# Shaping a nanobody against a DWNN domain

Our target, from a DWNN domain-containing protein of asterid plants: MSIRFKFRSSVNFDTIEIDGGNPSISVSQLRSKILQQNNLKGVCHKDFDLVFFDHLTGQEYDDEEFRIPSGSSVIIKRVPAEPVPSPM

Our starting binder, a nanobody: EVQLVESGGGLVQAGGSLRLSCAASGFISGFTLITWYRQAPGKEREWVAAILLYGRLVYADSVKGRFTISRDNSKNTVYLQMNSLKPEDTAVYYCNVNILRPGSRPRNYWGQGTQVTVSS

The two are predicted to dock like this:
Amino acid sequence: MSIRFKFRSSVNFDTIEIDGGNPSISVSQLRSKILQQNNLKGVCHKDFDLVFFDHLTGQEYDDEEFRIPSGSSVIIKRVPAEPVPSPM
Amino acid sequence: EVQLVESGGGLVQAGGSLRLSCAASGFISGFTLITWYRQAPGKEREWVAAILLYGRLVYADSVKGRFTISRDNSKNTVYLQMNSLKPEDTAVYYCNVNILRPGSRPRNYWGQGTQVTVSS
């Protein structure tokens, strides 16, 4: 089972596999896989953040716990990283 | 806001059956993903059965042919019929609903779980 994704600036969709045959993946899990697959873990939250949108409905995935169903198409937008207080 | 309450768990001998229910307090029709998960002590939560968008039913390999997921929209309730139960099915079972509607932000809801214990 898989998710199709594309950065908004890109022309083509890529595919990411959902672990364990799971029918869905959480927004937080998808973020981690996208960052790892694109070798971006070291620069996220320093240079940019990722915002995720459902391609079919255009709605933003603002709930990190939401589970995106297999077969969904996701649009990814890079946004400037916001300064955040250091976590304690 | 949607609240989910699981019920129907209990103690059963191997080979037995149980029917779990997940009653929703809010409207869950539309573009929804409905999934039963389970978590055994010391293990990660794992998916068991799901009703995908557009109504397709999917099952984890470990439960295919034994478990059946269904829903009754008139009662706003989701079911998991569990037959031929095995000790390895012992877990807390959770209902999960993800709602994706045009004009609304995607939202995720979890129930608190119901314990299923299968004795050998």

Let's look at the site. The binder's CDR3 loop gathers around target Phe66, with binder Arg105 forming a salt bridge to target Asp62. Binder Leu33 and Leu53 rest on target Pro69. From the binder's framework, Trp47 covers the target loop around Pro23, while Tyr37 hydrogen-bonds to target Ser24 and Arg67.

Every structure and change in binding here is computed, not measured. Numbering runs sequentially along each chain, without an antibody scheme. Each mutant is built on the best design so far, the current lead, and its mutations are kept only if it improves on that lead.

## 1. Leu100Ile

We begin with Leu100Ile, and the predicted verdict is neutral. In CDR3, leucine lies against target Phe66; isoleucine also reaches target Asp54 and Pro69. The wider contact brings no clear benefit, so leucine stays.

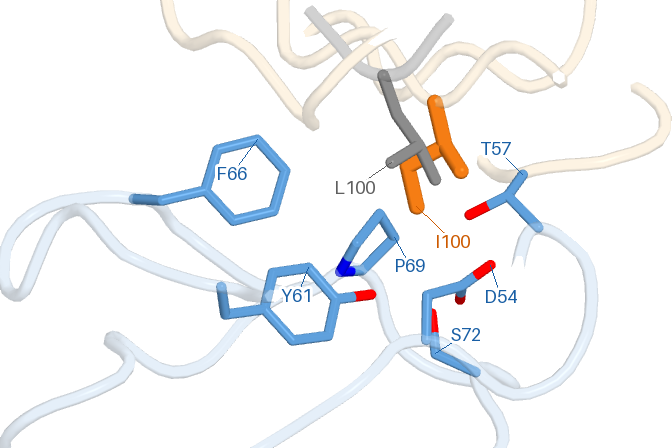
Leu100Ile, with the old side chain gray, the new one orange, and target residues including Asp54, Phe66 and Pro69 blue. The close-ups each come from a single predicted structure, whose polar contacts are dashed; some don't hold up in repeat predictions, and the text doesn't count them.

## 2. Pro106Val, Arg107Pro

Next come Pro106Val and Arg107Pro; relative to the current lead, predicted binding deteriorates sharply. Binder Pro106 nestles against target Gln59, Tyr61 and Phe66, which binder Arg107 only grazes. The mutant cannot be placed reliably, perhaps because moving a rigid proline reshapes CDR3.

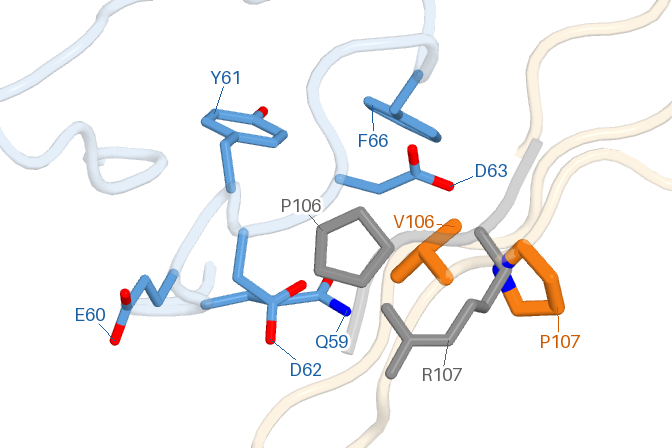
Pro106Val and Arg107Pro beside target Gln59, Tyr61 and Phe66.

## 3. Leu53Ile

When Leu53Ile is modeled, the complex is stabilized. Both side chains sit on target Pro69, so the contacts don't explain the gain; isoleucine's branch near the backbone may simply fit this CDR2 position better. We carry it forward.

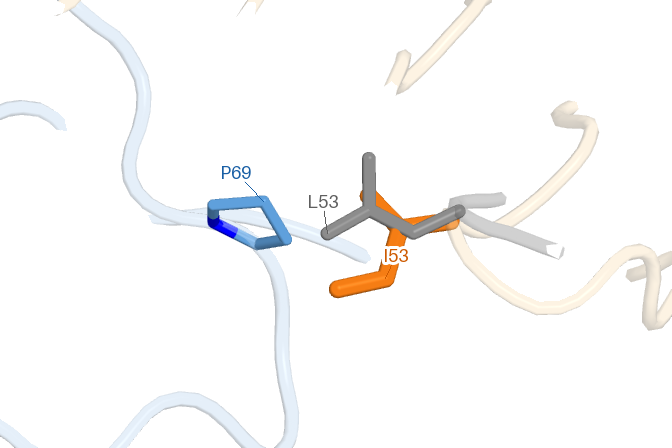
Leu53Ile beside target Pro69.

## 4. Leu57Ile, Asn98Ser, Pro106Ala, Asn108Gln

Following Leu57Ile, Asn98Ser, Pro106Ala and Asn108Gln, we expect much weaker binding. Binder Leu57 has no lasting contact, but the other original residues all meet target Phe66, and binder Asn98 hydrogen-bonds to target Arg67's backbone. No dependable pose emerges; the smaller serine and alanine may leave this patch poorly covered.

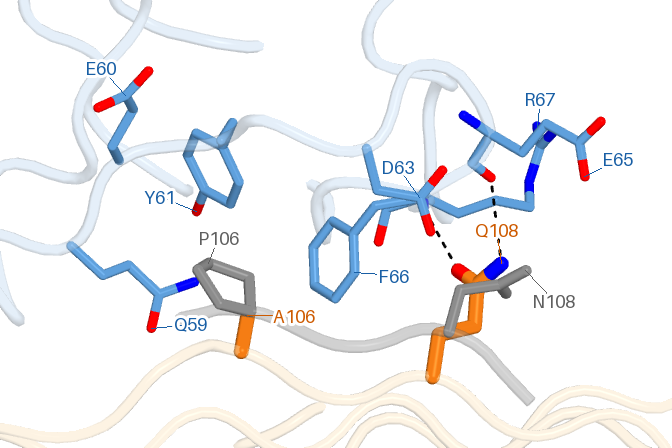
Pro106Ala and Asn108Gln near target Tyr61, Glu65 and Phe66.

## 5. Asn98Gln, Asn108Gln

Here we examine Asn98Gln and Asn108Gln, and predicted binding is enhanced. Each CDR3 amide gains a carbon of reach. Binder Gln98 stays against target Phe66 and Arg67 but gives up the hydrogen bond to the latter's backbone. Binder Gln108 now bonds to the backbone of target Glu65 and Arg67, which may more than compensate. Both mutations join the current lead.

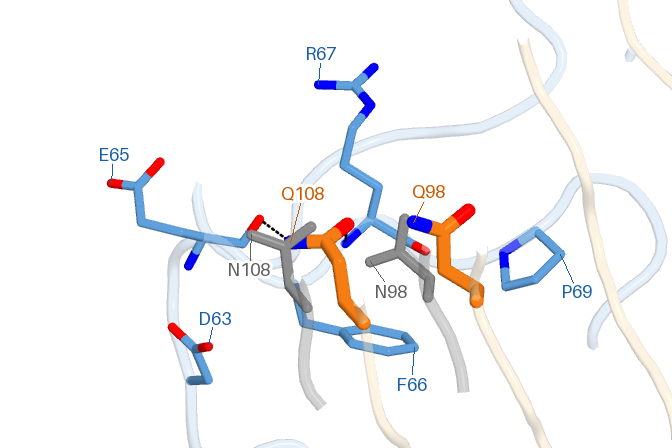
Asn98Gln and Asn108Gln with target Glu65, Phe66 and Arg67.

## 6. Pro102Asn

Introduced into this binder, Pro102Asn is a major predicted setback. Either residue only skims target Thr57, yet binder Tyr37, Trp47 and Gln108 lose hydrogen bonds to target Ser24, Gly20 and Arg67, respectively. Proline may hold CDR3 in a shape that seats the whole binder.

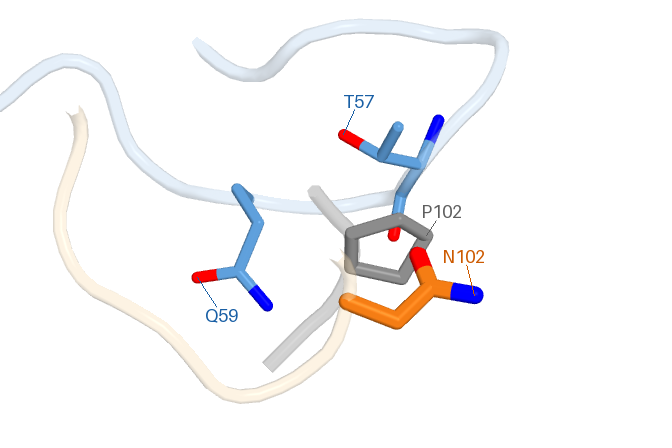
Pro102Asn near target Thr57 and Gln59, with the old binder overlaid on the new pose.

## 7. Ala50Pro, Gly103Asp

For Ala50Pro with Gly103Asp, the computed verdict is a large loss. Binder Ala50 touches target Pro23, and binder Gly103 brushes target Gln59. With no trustworthy mutant complex, we can only suspect that proline distorts the backbone or that aspartate suits this acidic neighborhood poorly.

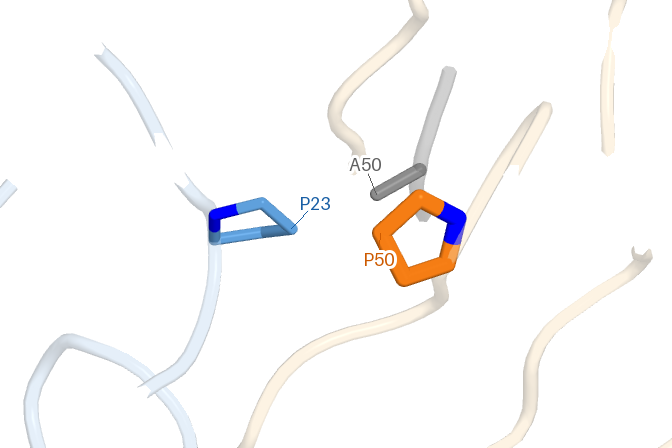
Ala50Pro beside target Pro23.

## 8. Phe31Leu, Leu52Asp, Arg105Leu, Arg107Ile

Now take Phe31Leu, Leu52Asp, Arg105Leu and Arg107Ile; against the current lead, modeled binding falls steeply. The pose is uncertain, but the mutations shrink the side chain on target Leu56, put charge near target Pro23 and remove target Asp62's salt-bridge partner. Any of these could contribute.

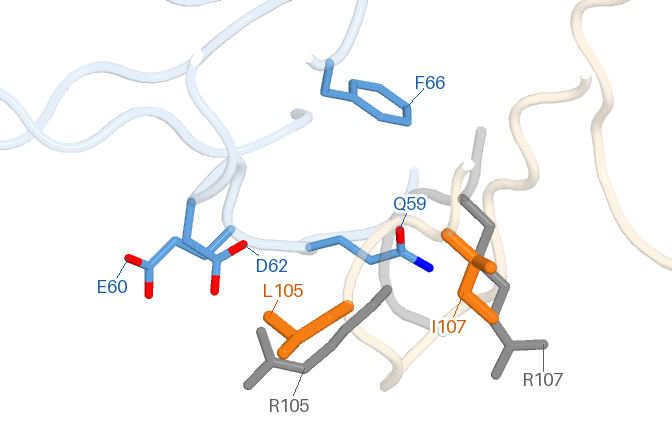
Arg105Leu and Arg107Ile near target Asp62 and Phe66.

## 9. Leu100Ile

When Leu100Ile is modeled on this newer lead, the complex is about as stable as before. Both isomers cover target Phe66 and Pro69, although binder Trp47 loses its hydrogen bond to target Gly20. Either hydrophobic shape seems acceptable, and we keep leucine.

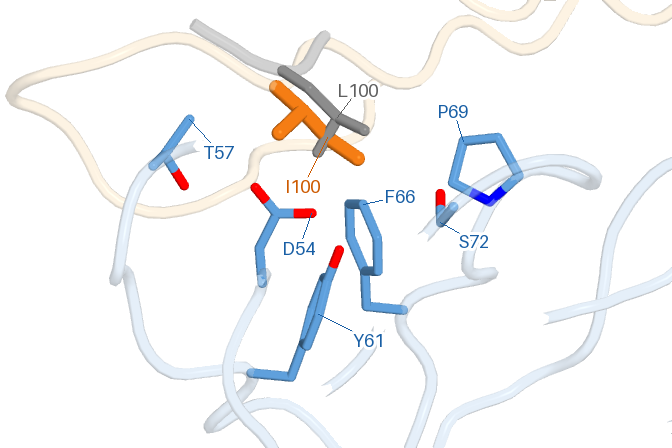
Leu100Ile with target Phe66 and Pro69.

## 10. Thr35Gly, Ile53Leu, Arg101Val, Pro106Asp

Following Thr35Gly, Ile53Leu, Arg101Val and Pro106Asp, the nanobody is predicted to bind far less tightly. Binder Thr35 and Arg101 hardly reach the target. Likelier causes are undoing the gain at target Pro69 and putting charge beside target Tyr61 and Phe66, though no clear pose confirms this.

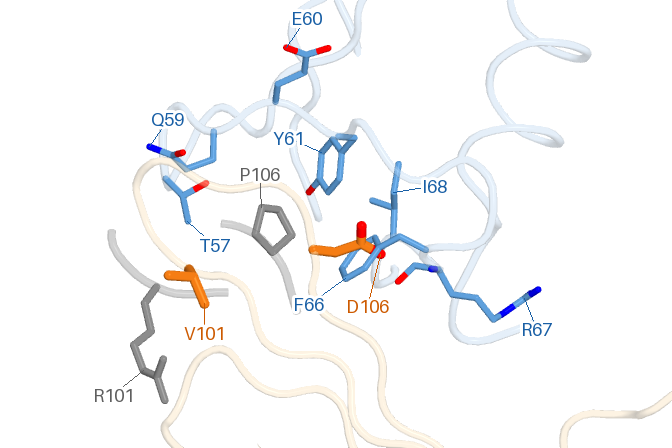
Pro106Asp and Arg101Val, overlaid on the earlier pose, near target Thr57, Tyr61 and Phe66.

## 11. Ser29Gly, Gln98Asp, Ser104Arg, Pro106Ala

Here we consider Ser29Gly, Gln98Asp, Ser104Arg and Pro106Ala. Computed binding is greatly diminished, and the placement is unresolved. The binder's serines make little or no contact, whereas its Gln98 and Pro106 both lean on target Phe66, so disturbed packing there is plausible.

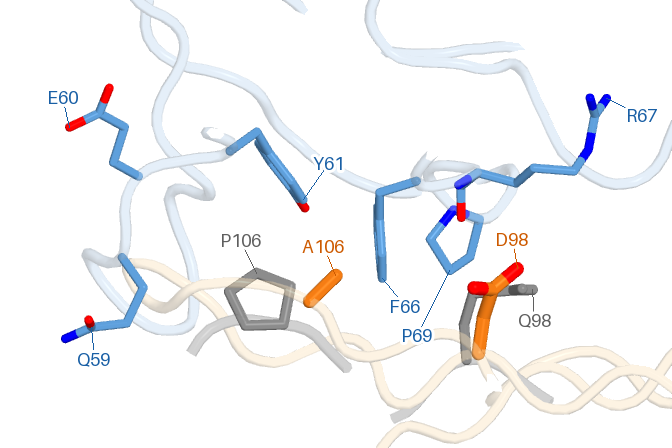
Pro106Ala and Gln98Asp, overlaid on the earlier pose, near target Tyr61, Phe66 and Arg67.

## 12. Gln98Asn, Pro106Ala

Introduced together, Gln98Asn and Pro106Ala are a severe setback for predicted binding, leaving no convincing pose. Earlier leads accommodate binder Asn98 against target Phe66 and Arg67. Suspicion therefore falls on losing the proline ring against target Tyr61 and Phe66, although that mutation isn't isolated.

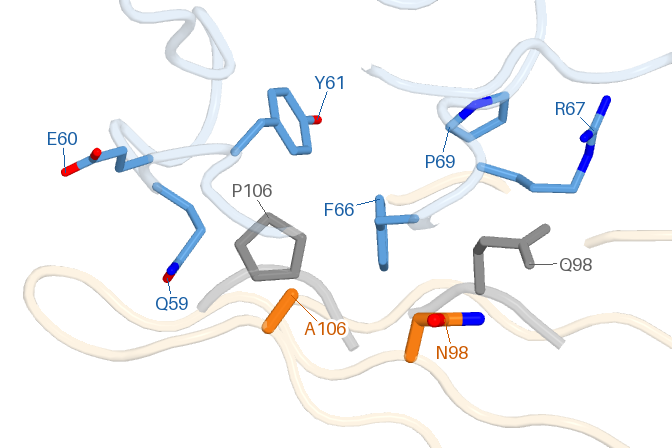
Pro106Ala and Gln98Asn beside target Tyr61, Phe66 and Arg67.

## 13. Leu100Asp

We turn to Leu100Asp. The predicted verdict is a heavy loss, with no settled pose. Leucine and isoleucine both cover target Phe66 and Pro69. Aspartate would have to shed water to bury its charge there, which probably explains the difference.

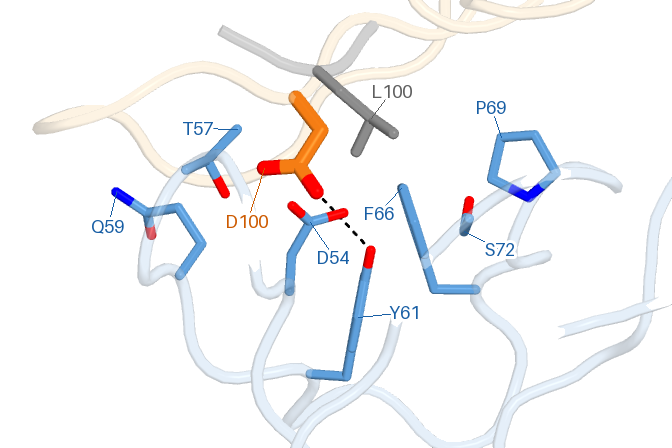
Leu100Asp among target Asp54, Phe66 and Pro69.

## 14. Phe31Arg, Gln98Ile, Gly103Gln, Gln108Lys

Next are Phe31Arg, Gln98Ile, Gly103Gln and Gln108Lys; relative to the current lead, predicted binding improves. Binder Ile98 keeps contact with target Phe66 and Arg67 and adds Pro69. Binder Lys108 trades hydrogen bonds to the target backbone for a salt bridge with target Asp63. Binder Arg31 rests on target Leu56, as phenylalanine does, and binder Gln103 finds no steady partner.

Elsewhere, binder Ile53 reaches target Gly71, while framework Tyr37 and Trp47 lose their hydrogen bonds to the target. Nonpolar packing and charge pairing may outweigh those losses, but we can't credit any single mutation. All four go forward.

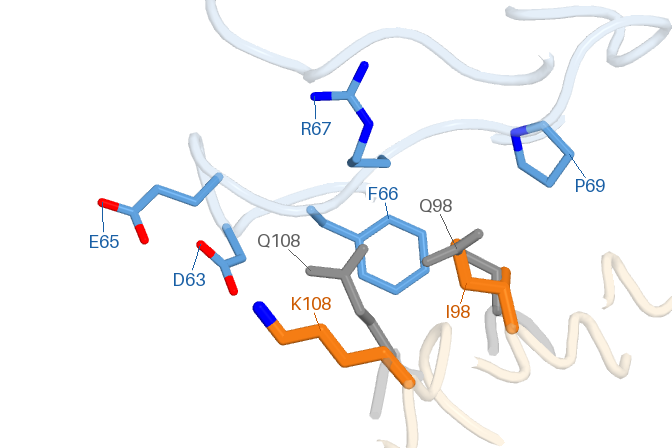
Gln98Ile and Gln108Lys with target Asp63, Phe66, Arg67 and Pro69.

## 15. Ile53Val, Ile98Met, Arg105Thr, Arg107Asn

When Ile53Val, Ile98Met, Arg105Thr and Arg107Asn are modeled, the complex is strongly destabilized and its geometry unclear. In the current lead, both arginines make only glancing contact, while both isoleucines press on target Pro69. Shorter valine and more flexible methionine may fit less snugly.

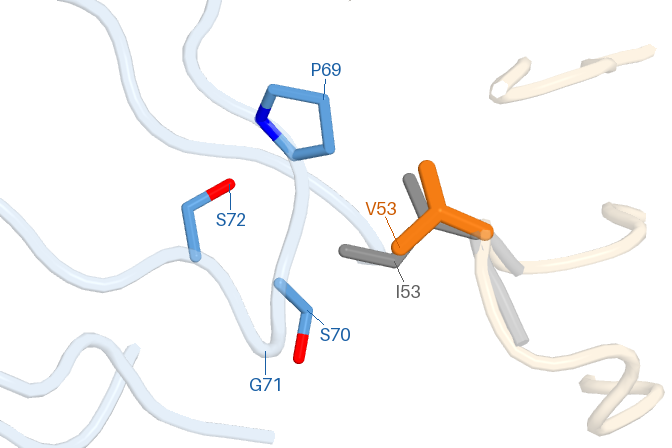
Ile53Val, overlaid on the earlier pose, near target Pro69 and Gly71.

## 16. Arg105Pro, Lys108Gln

Following Arg105Pro and Lys108Gln, binding is expected to be much weaker. Binder Gln108 regains a hydrogen bond to target Arg67's backbone, but the salt bridge to target Asp63 disappears, and binder Ile53 leaves target Gly71. Binder position 105 grazes target Gln59 either way. Lost positive charge, a constrained loop, or both could be responsible.

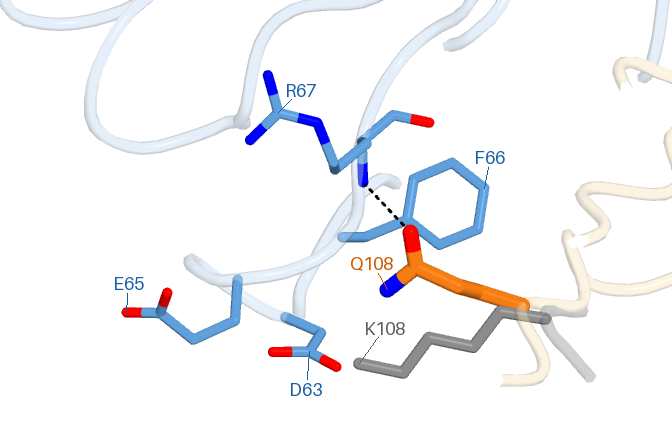
Lys108Gln beside target Asp63, Phe66 and Arg67.

## 17. Arg31Asn, Leu33Ile, Ala50Val, Tyr54Met

Here we look at Arg31Asn, Leu33Ile, Ala50Val and Tyr54Met. Predicted binding is sharply reduced, with no reliable arrangement. Binder Leu33 and Ala50 both sit on target Pro23, where branching near the backbone might cause crowding. Shortening binder Arg31 could also forfeit contact with target Leu56.

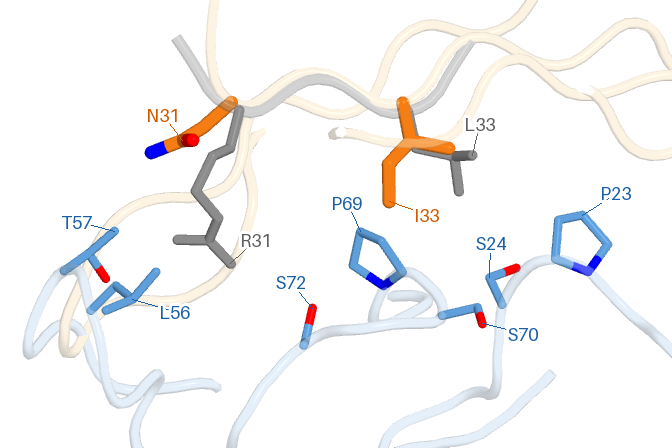
Leu33Ile and Arg31Asn, overlaid on the earlier pose, near target Pro23, Leu56 and Pro69.

## 18. Thr35Phe, Tyr54Asp

Brought into the current lead, Thr35Phe and Tyr54Asp are a large predicted setback. The original residues lightly touch target Pro23 and Gly71, respectively. Light contact need not mean room for a bulky ring or tolerance of charge, though without a credible pose the cause stays open.

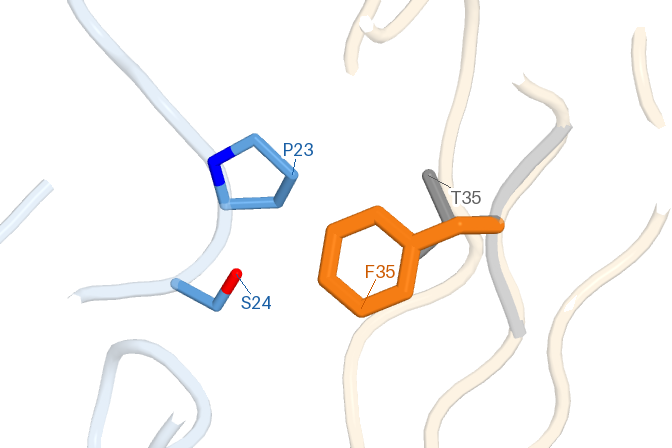
Thr35Phe, overlaid on the earlier pose, near target Pro23 and Ser24.

## 19. Arg31Phe, Ile53Leu, Ile98Asn, Lys108Gln

For Arg31Phe, Ile53Leu, Ile98Asn and Lys108Gln, the computed verdict is a steep loss. Contact with target Leu56 survives, but binder Leu53 misses target Gly71, binder Asn98 only skims target Phe66 and Arg67, and the salt bridge to target Asp63 is gone. These losses plausibly add up.

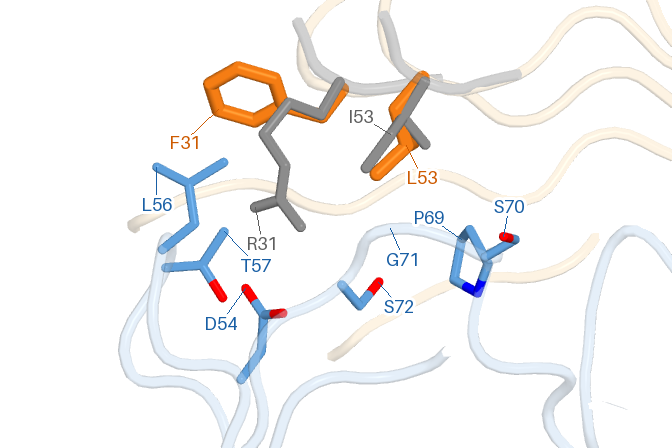
Ile53Leu and Arg31Phe near target Leu56, Pro69 and Gly71.

## What this target wants

Our best design is mutant 14, carrying Phe31Arg, Leu53Ile, Asn98Ile, Gly103Gln and Asn108Lys relative to the start. Its predicted binding is far better than the starting binder's, with moderate confidence in the modeled interface.

Here is its sequence: EVQLVESGGGLVQAGGSLRLSCAASGFISGRTLITWYRQAPGKEREWVAAILIYGRLVYADSVKGRFTISRDNSKNTVYLQMNSLKPEDTAVYYCNVIILRPQSRPRKYWGQGTQVTVSS

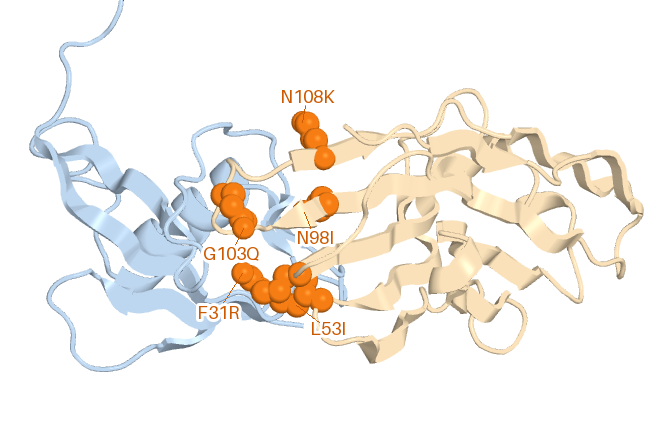
The whole final complex, with the target pale blue, the binder pale orange, and side chains that differ from the start as orange spheres.

The predictions favor hydrophobic cover over target Phe66 and Pro69. On the binder, that means isoleucine at 53, the only individually isolated gain, and leucine or isoleucine at 100. As part of a combination, they also favor binder Ile98 on that patch and Lys108 pairing with target Asp63. Binder Leu33, Trp47, Ala50 and Leu52 form another nonpolar cluster around target Pro23.

They also favor keeping the CDR3 prolines: Pro102, apparently for loop shape, and Pro106 against target Tyr61 and Phe66, although the latter is only ever replaced alongside other mutations. They argue against aspartate at binder position 100 and, more tentatively, against new prolines or extra bulk and charge facing target Pro23.